Designing a minibinder against FliT

The target is the flagellar protein FliT from Alphaproteobacteria, possibly just one domain of it. The site is a long, mostly helical surface that mixes hydrophobic and charged side chains.

Target sequence: MNILDSILEKWNRNKDIESLISEGLFSDETAIRSALEILPDLERAPILNQLNEIESAIILYIEEIDQEKKDIKKQLDATLKSAKACLSYGSSIDIQNKGRE

Starting binder, 87 residues: MDEEEDEEELEVAEDLGKIFIRMIKRGLIPPGSAKFKPSSPSPEKAEELVKEFEELIDEDSEQIREVRNFARWLLRMIRLRRYRRRR

Here is the predicted structure of the unmutated complex.
Amino acid sequence: MNILDSILEKWNRNKDIESLISEGLFSDETAIRSALEILPDLERAPILNQLNEIESAIILYIEEIDQEKKDIKKQLDATLKSAKACLSYGSSIDIQNKGRE
Amino acid sequence: MDEEEDEEELEVAEDLGKIFIRMIKRGLIPPGSAKFKPSSPSPEKAEELVKEFEELIDEDSEQIREVRNFARWLLRMIRLRRYRRRR
Repeated sequence: MNILDSILEKWNRNKDIESLISEGLFSDETAIRSALEILPDLERAPILNQLNEIESAIILYIEEIDQEKKDIKKQLDATLKSAKACLSYGSSIDIQNKGRE
Repeated sequence: MDEEEDEEELEVAEDLGKIFIRMIKRGLIPPGSAKFKPSSPSPEKAEELVKEFEELIDEDSEQIREVRNFARWLLRMIRLRRYRRRR
């Protein structure tokens, strides 16, 4: 079973793009391209439609990842402000001491 | 004053721990980064950890990088390749 068959079988089972990604099924594009080029012409159009669905799912996954990183940066910024507020309330002297090291 | 500082430092430590777990669970950083654990951070260590977490999240994990590369190739292949039979 080639890599393309594995991708399509797993995608058709449950449409779970994160499972496909975590298994590393997209790491070898050369193998996927080779499998596509061997396909008989009659089989190619339906398979390209399924790959189009997978492409859309991958794009959404990437957008979700980028949004998650953005959200986490906001959380980190808020945590940093809380840490600095802790220092400001009673620890302005600590900033001076740290600067002397 | 000291007890309020201790409570706020504990909240910062808890928030950093939650953020770190979130990053691992979402696959944003590799599990090997788990050696990066926040323990009882002082405010100065909290600032260092925030900077370290930002650096970790600014880089794609190998898995995410592979998926971005594949997405670019797949988009090009599907949209341009549906015309390649004209060769």

Every structure described here, and every gain, loss or tie, is a computed estimate rather than a measurement. Each step makes changes in the binder and is compared with the parent sequence, meaning the best design so far.

1. Do alanine in place of Val67 and leucine in place of Trp73 leave affinity intact? Result: Yes, predicted affinity holds. In helix 3, Ala67 trades target Ile62 for Phe26, while Leu73 keeps target Ile32 and Arg33 and trades Glu29 for Leu36. The new hydrophobic contacts may offset those lost. Neither change is kept.

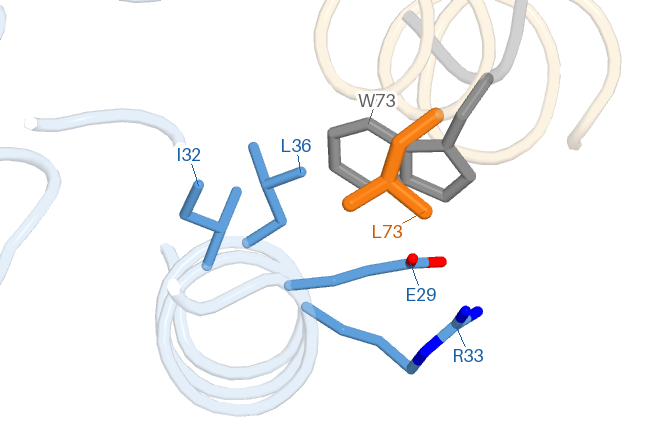
Leucine in place of Trp73 near target Glu29, Ile32, Arg33 and Leu36, with the old side chain gray, the new orange and the target blue. The close-ups each come from a single predicted structure, whose polar contacts are dashed; some don't hold up in repeat predictions, and the text doesn't count them.

2. What do tyrosine in place of Arg26 and glutamine in place of Glu44 do to the interaction? Result: They are predicted to loosen it. Uncharged Tyr26, in helix 1, gives up salt bridges to target Glu18 and Glu64 and contact with Ile65. Gln44, in helix 2, leaves target Lys98. Either loss could matter.

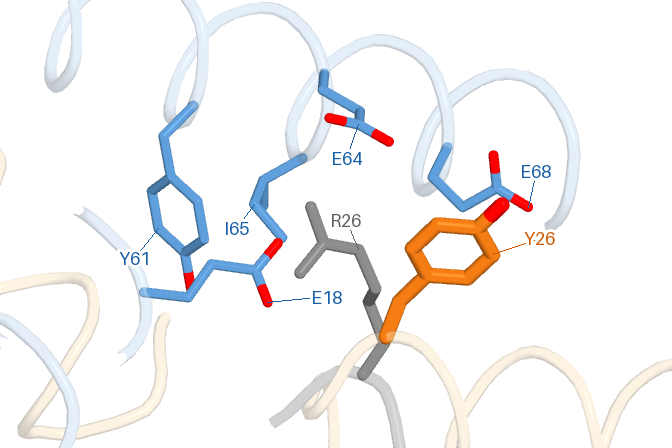
Tyrosine in place of Arg26, with target Glu18, Glu64, Ile65 and Glu68.

3. Is a variant with phenylalanine in place of Val12 and valine in place of Leu28 likely to gain or lose affinity? Result: Likely to lose it. Bulkier Phe12, in helix 1, shifts from target Ser82 to Thr79. The shorter Val28, in a loop, no longer reaches target Ile65, which may cost hydrophobic burial.

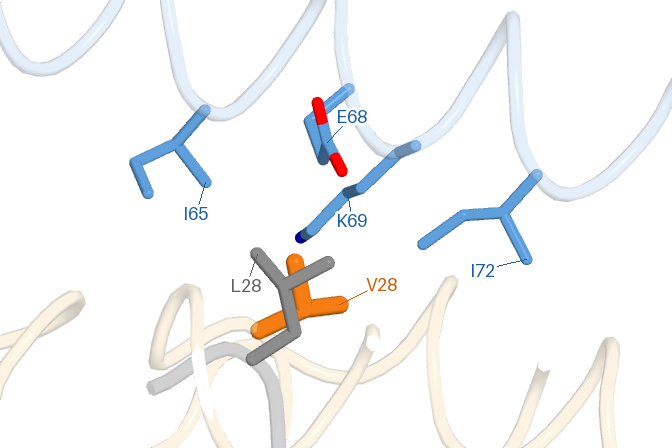
Valine in place of Leu28, with target Ile65, Glu68 and Lys69.

4. With leucine in place of Asp15 and aspartate in place of Glu54, how does the binder compare with the parent sequence? Result: It matches closely in predicted affinity. In helix 2, Asp54 escapes the like charge of target Asp77 and pairs with Lys73, but loses Leu76, plausibly an even trade. Position 15 only grazes target Thr79 either way. Neither change is kept.

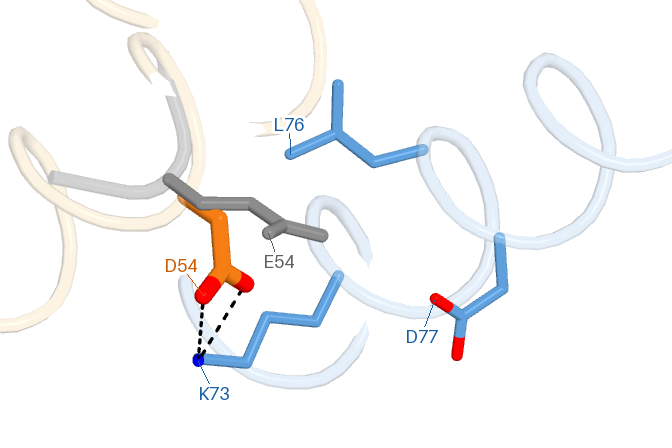
Aspartate in place of Glu54, with target Lys73, Leu76 and Asp77.

5. Does affinity survive serine in place of Ile19 and lysine in place of Asn69? Result: No, predicted affinity drops sharply. Ile19 rests against target Gln75 and Leu76, whereas small, polar serine makes no lasting contact, and its helix 1 neighbours Leu16 and Arg22 lose contacts too. Position 69 stays peripheral, so serine is the likelier cause.

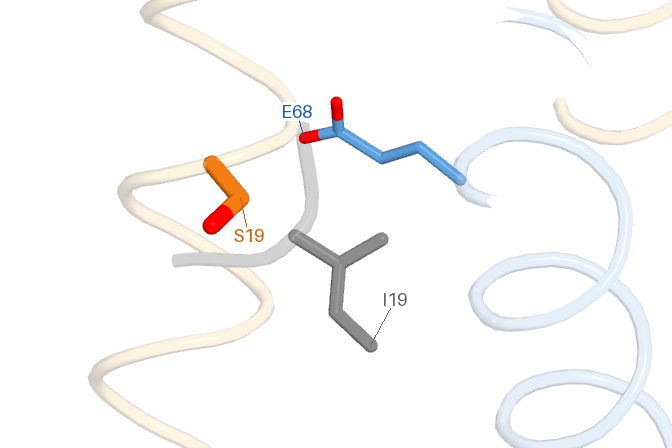
Serine in place of Ile19 near target Glu68, with the old binder laid onto the new pose.

6. How do methionine in place of Val50 and phenylalanine in place of Arg68 affect the interaction? Result: They greatly loosen it in the prediction, leaving no reliable binding arrangement. In the parent sequence, Val50 sits against target Leu76 and Leu80, and Arg68 pairs with target Asp66. Crowding by methionine or loss of that salt bridge could be responsible.

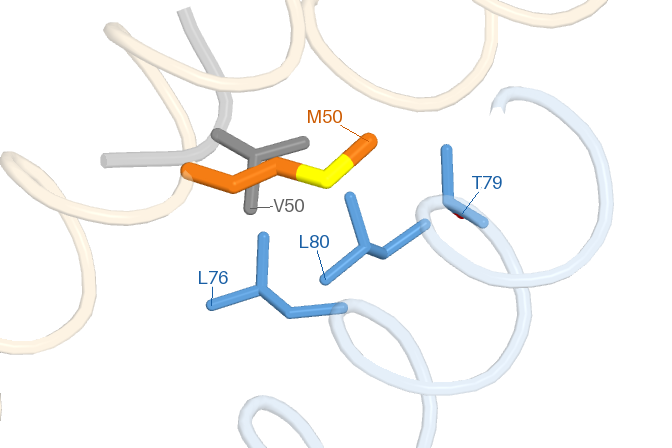
Methionine in place of Val50, with target Leu76, Thr79 and Leu80.

7. Should glutamine in place of Phe53 and tyrosine in place of Arg84 raise or lower affinity? Result: They are expected to lower it. Polar Gln53 hardly reaches target Leu76, which the phenylalanine ring covers, and binder Glu54 loses that leucine too. Position 84 has no stable contact either way, pointing to the lost ring.

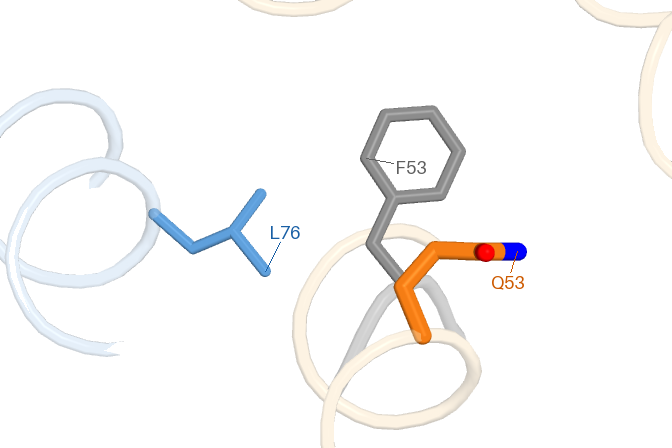
Glutamine in place of Phe53, with target Leu76.

8. How does a variant with tyrosine in place of Arg26 and methionine in place of Arg81 compare with the parent sequence? Result: Predicted affinity is about equal. Tyr26 again forfeits its salt bridges, but Met81, in helix 3, finds target Leu36, Arg44 and Leu48, where arginine has no firm contact. This may compensate, or Gln44 may explain step 2. Neither change is kept.

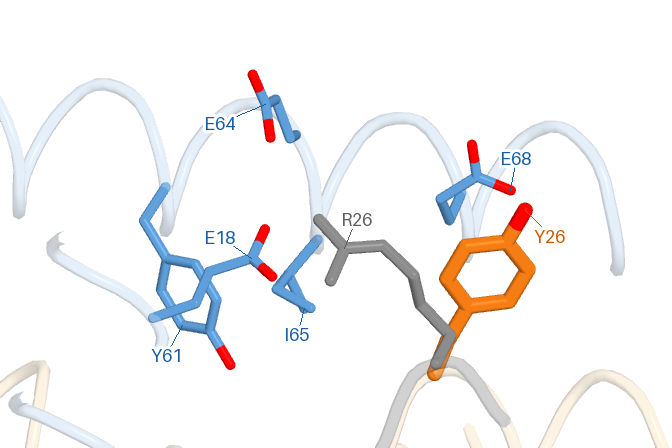
Tyrosine in place of Arg26, with target Glu18, Tyr61, Glu64, Ile65 and Glu68.

9. Do valine in place of Ala46 and glutamate in place of Ile57 preserve affinity? Result: No, computed affinity falls. Val46 gains target Thr79 and Leu80, but Glu57, in helix 2, loses target Ile72, Lys73 and a backbone hydrogen bond to Lys69. Despite the nearby lysines, a hydrophobic side chain seems to suit this spot better than an acid.

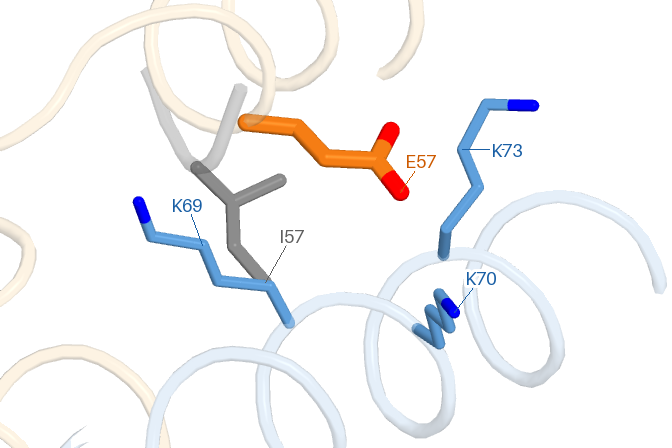
Glutamate in place of Ile57 near target Lys69, Lys70 and Lys73, with the old binder laid onto the new pose.

10. What do glutamine in place of Ile57 and serine in place of Gln63 do to the interaction? Result: The modelled interaction weakens greatly, with no dependable placement on the target. Position 57 again turns polar, and Gln63, which hydrogen-bonds to the backbone of target Ile21, is shortened. Both may contribute.

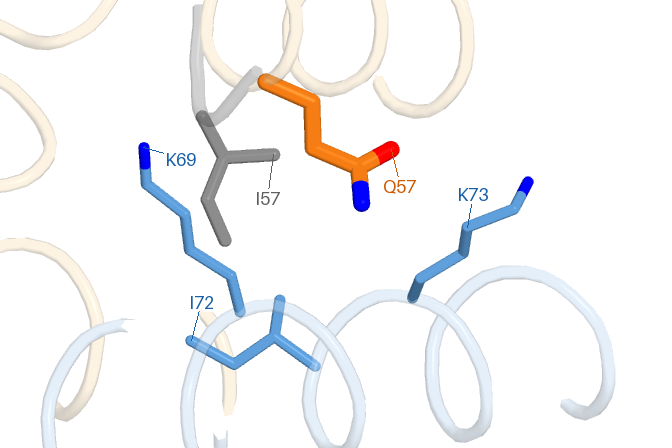
Glutamine in place of Ile57, with target Lys69, Ile72 and Lys73.

11. Is affinity likely to rise or fall with lysine in place of Leu28 and tyrosine in place of Glu47? Result: Likely to fall. Tyr47, in helix 2, adds target Lys84 and Leu87 to its Leu80 contact. However, Lys28 leaves target Ile65 and Lys69, perhaps repelled by the latter, and binder Arg26 loses its salt bridges.

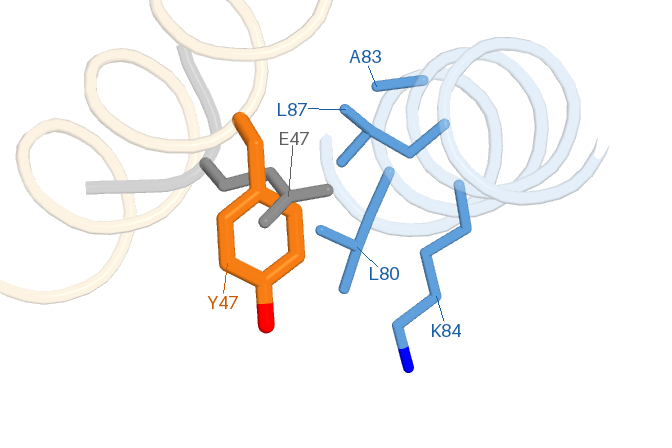
Tyrosine in place of Glu47, with target Leu80, Ala83, Lys84 and Leu87.

12. With threonine in place of Leu28 and isoleucine in place of Leu75, how does the binder compare with the parent sequence? Result: It falls short in predicted affinity. Ile75 adds contact with target Ile59, but Thr28 misses target Ile65, as valine and lysine do. That shared loss suggests leucine's greasy reach helps.

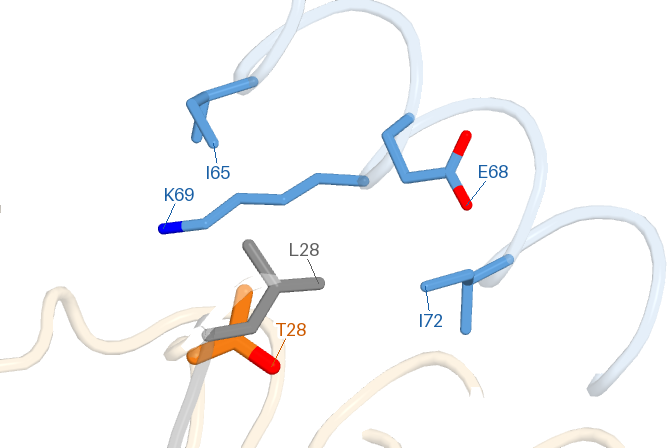
Threonine in place of Leu28, with target Ile65, Lys69 and Ile72.

13. Do tryptophan in place of Glu5 and tyrosine in place of Phe70 leave affinity intact? Result: No, predicted affinity drops. Position 5 is peripheral, and Tyr70, in helix 3, keeps target Phe26, Ile32 and Ile58, though binder Leu74 loses target Glu55. The contacts explain little, but a hydroxyl may be costly in this hydrophobic pocket.

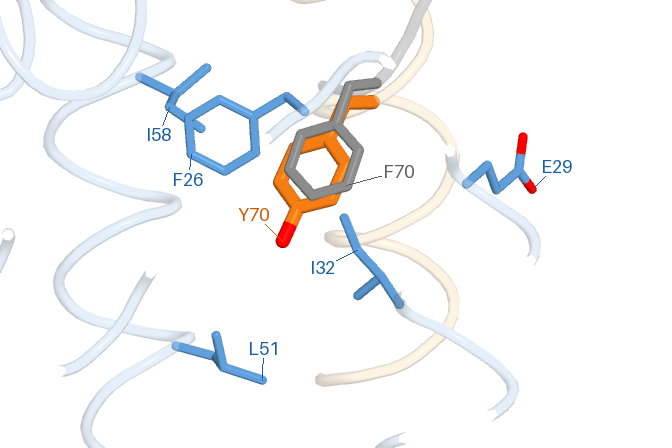
Tyrosine in place of Phe70, with target Phe26, Ile32 and Ile58.

14. What do isoleucine in place of Glu47 and alanine in place of Leu75 do to the interaction? Result: They are predicted to tighten it. Glu47 touches only target Leu80, whereas Ile47 also covers Ala83, Lys84 and Leu87, a largely nonpolar patch. Ala75 nearly lets go of target Glu55. Isoleucine looks the likelier source of the gain, though it is not tested alone. Both changes enter the parent sequence.

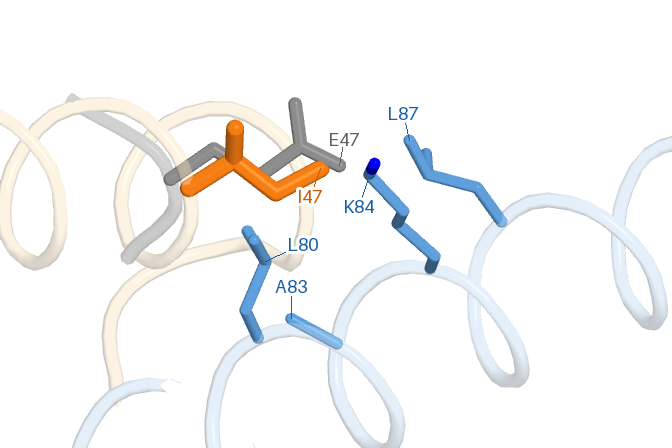
Isoleucine in place of Glu47, with target Leu80, Ala83, Lys84 and Leu87.

15. Is a variant with isoleucine in place of Glu5 and valine in place of Trp73 likely to gain or lose affinity? Result: Likely to lose it. Ile5 leaves target Tyr89, Val73 retains only target Arg33, and binder Ile47 loses two of its partners. Valine may be too short to reach target Ile32, which leucine manages in step 1.

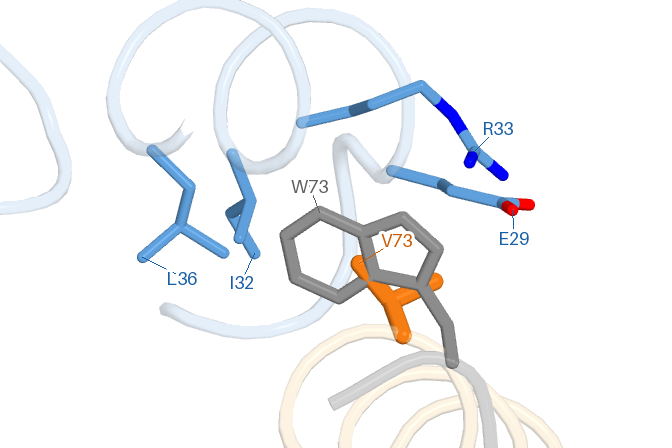
Valine in place of Trp73, with target Glu29, Ile32, Arg33 and Leu36.

16. How does a variant with histidine in place of Arg22 and tryptophan in place of Phe70 compare with the parent sequence? Result: The two are closely matched in computed affinity. His22 exchanges salt bridges to target Glu68 and Asp71 for a hydrogen bond to Glu68. Trp70 moves from target Ile32 and Ile58 toward Ile21 and Gly24 and hydrogen-bonds to the Phe26 backbone, perhaps compensating. Neither change is kept.

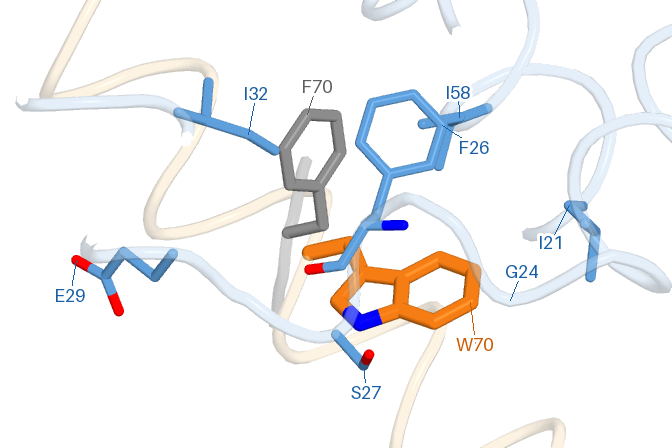
Tryptophan in place of Phe70, with target Ile21, Gly24, Phe26, Ile32 and Ile58.

17. Does affinity hold with aspartate in place of Glu66 and tyrosine in place of Phe70? Result: No, it is predicted to decline. Asp66 loses only a glancing contact with target Ser27, Tyr70 keeps the same partners, and binder Ile47 loses target Leu87. A second decline with Tyr70 strengthens the suspicion about its hydroxyl.

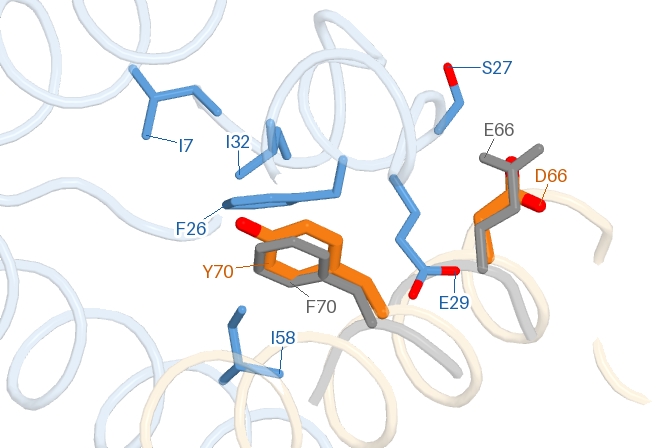
Tyrosine in place of Phe70 and aspartate in place of Glu66, with target Phe26, Ser27, Ile32 and Ile58.

18. What do tyrosine in place of Arg22 and leucine in place of Ile78 do to the interaction? Result: They tighten the modelled interaction. Tyr22 gives up its salt bridges, but lies against target Glu68 and Ile72 and hydrogen-bonds to Glu68. Leu78, in helix 3, adds target Glu55 to Leu51 and Asn52. Closer packing at either position could explain the gain. Both changes are kept.

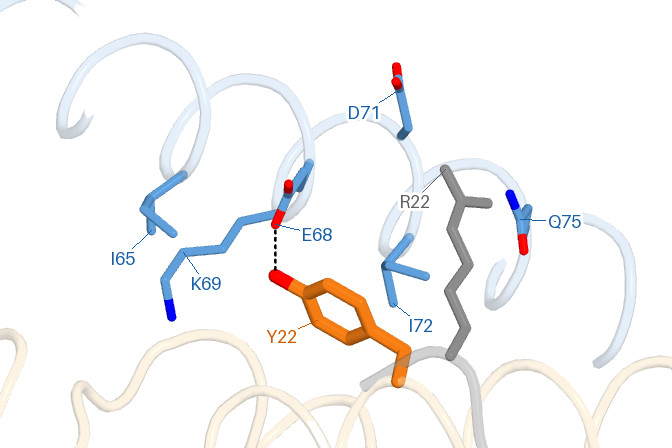
Tyrosine in place of Arg22, with target Glu68, Asp71, Ile72 and Gln75.

The best design comes from step 18 and carries Tyr22, Ile47, Ala75 and Leu78. Its predicted binding is far better than that of the start, and its interface is modelled with confidence.

Final sequence: MDEEEDEEELEVAEDLGKIFIYMIKRGLIPPGSAKFKPSSPSPEKAIELVKEFEELIDEDSEQIREVRNFARWLARMLRLRRYRRRR

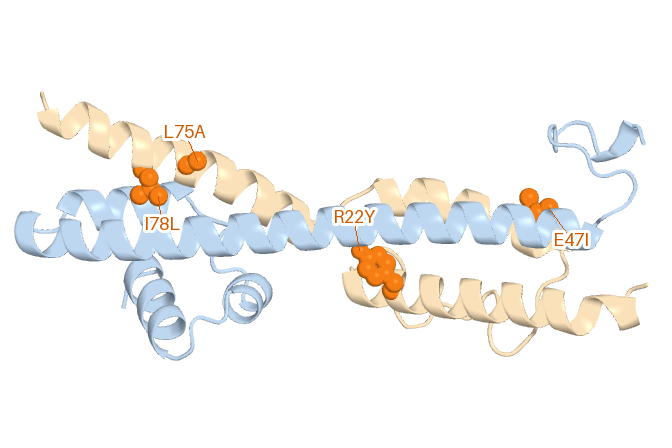
The whole final complex, with the target pale blue, the binder pale orange and the side chains that differ from the start as orange spheres.

What does FliT want from a binder? Since the changes come in pairs, single-position lessons are inferences. The predictions favor hydrophobic cover along the target helix from Ile72 to Leu87, supplied by binder Ile19, Val50, Phe53, Ile57 and Ile47. In binder helix 3, they favor phenylalanine or tryptophan at 70 against target Phe26, tryptophan or leucine at 73 against target Ile32, and leucine at 78 against target Leu51. Around this core, the best design places Tyr22 against target Glu68, and pairs Asp58, Asp60 and Arg68 with target Lys73, Lys69 and Asp66, respectively.

The predictions disfavor polar side chains at binder positions 19, 53 and 57, tyrosine at 70, valine at 73, and methionine at 50 combined with phenylalanine at 68. They also argue against replacing Leu28, although it has no steady target contact in the final model.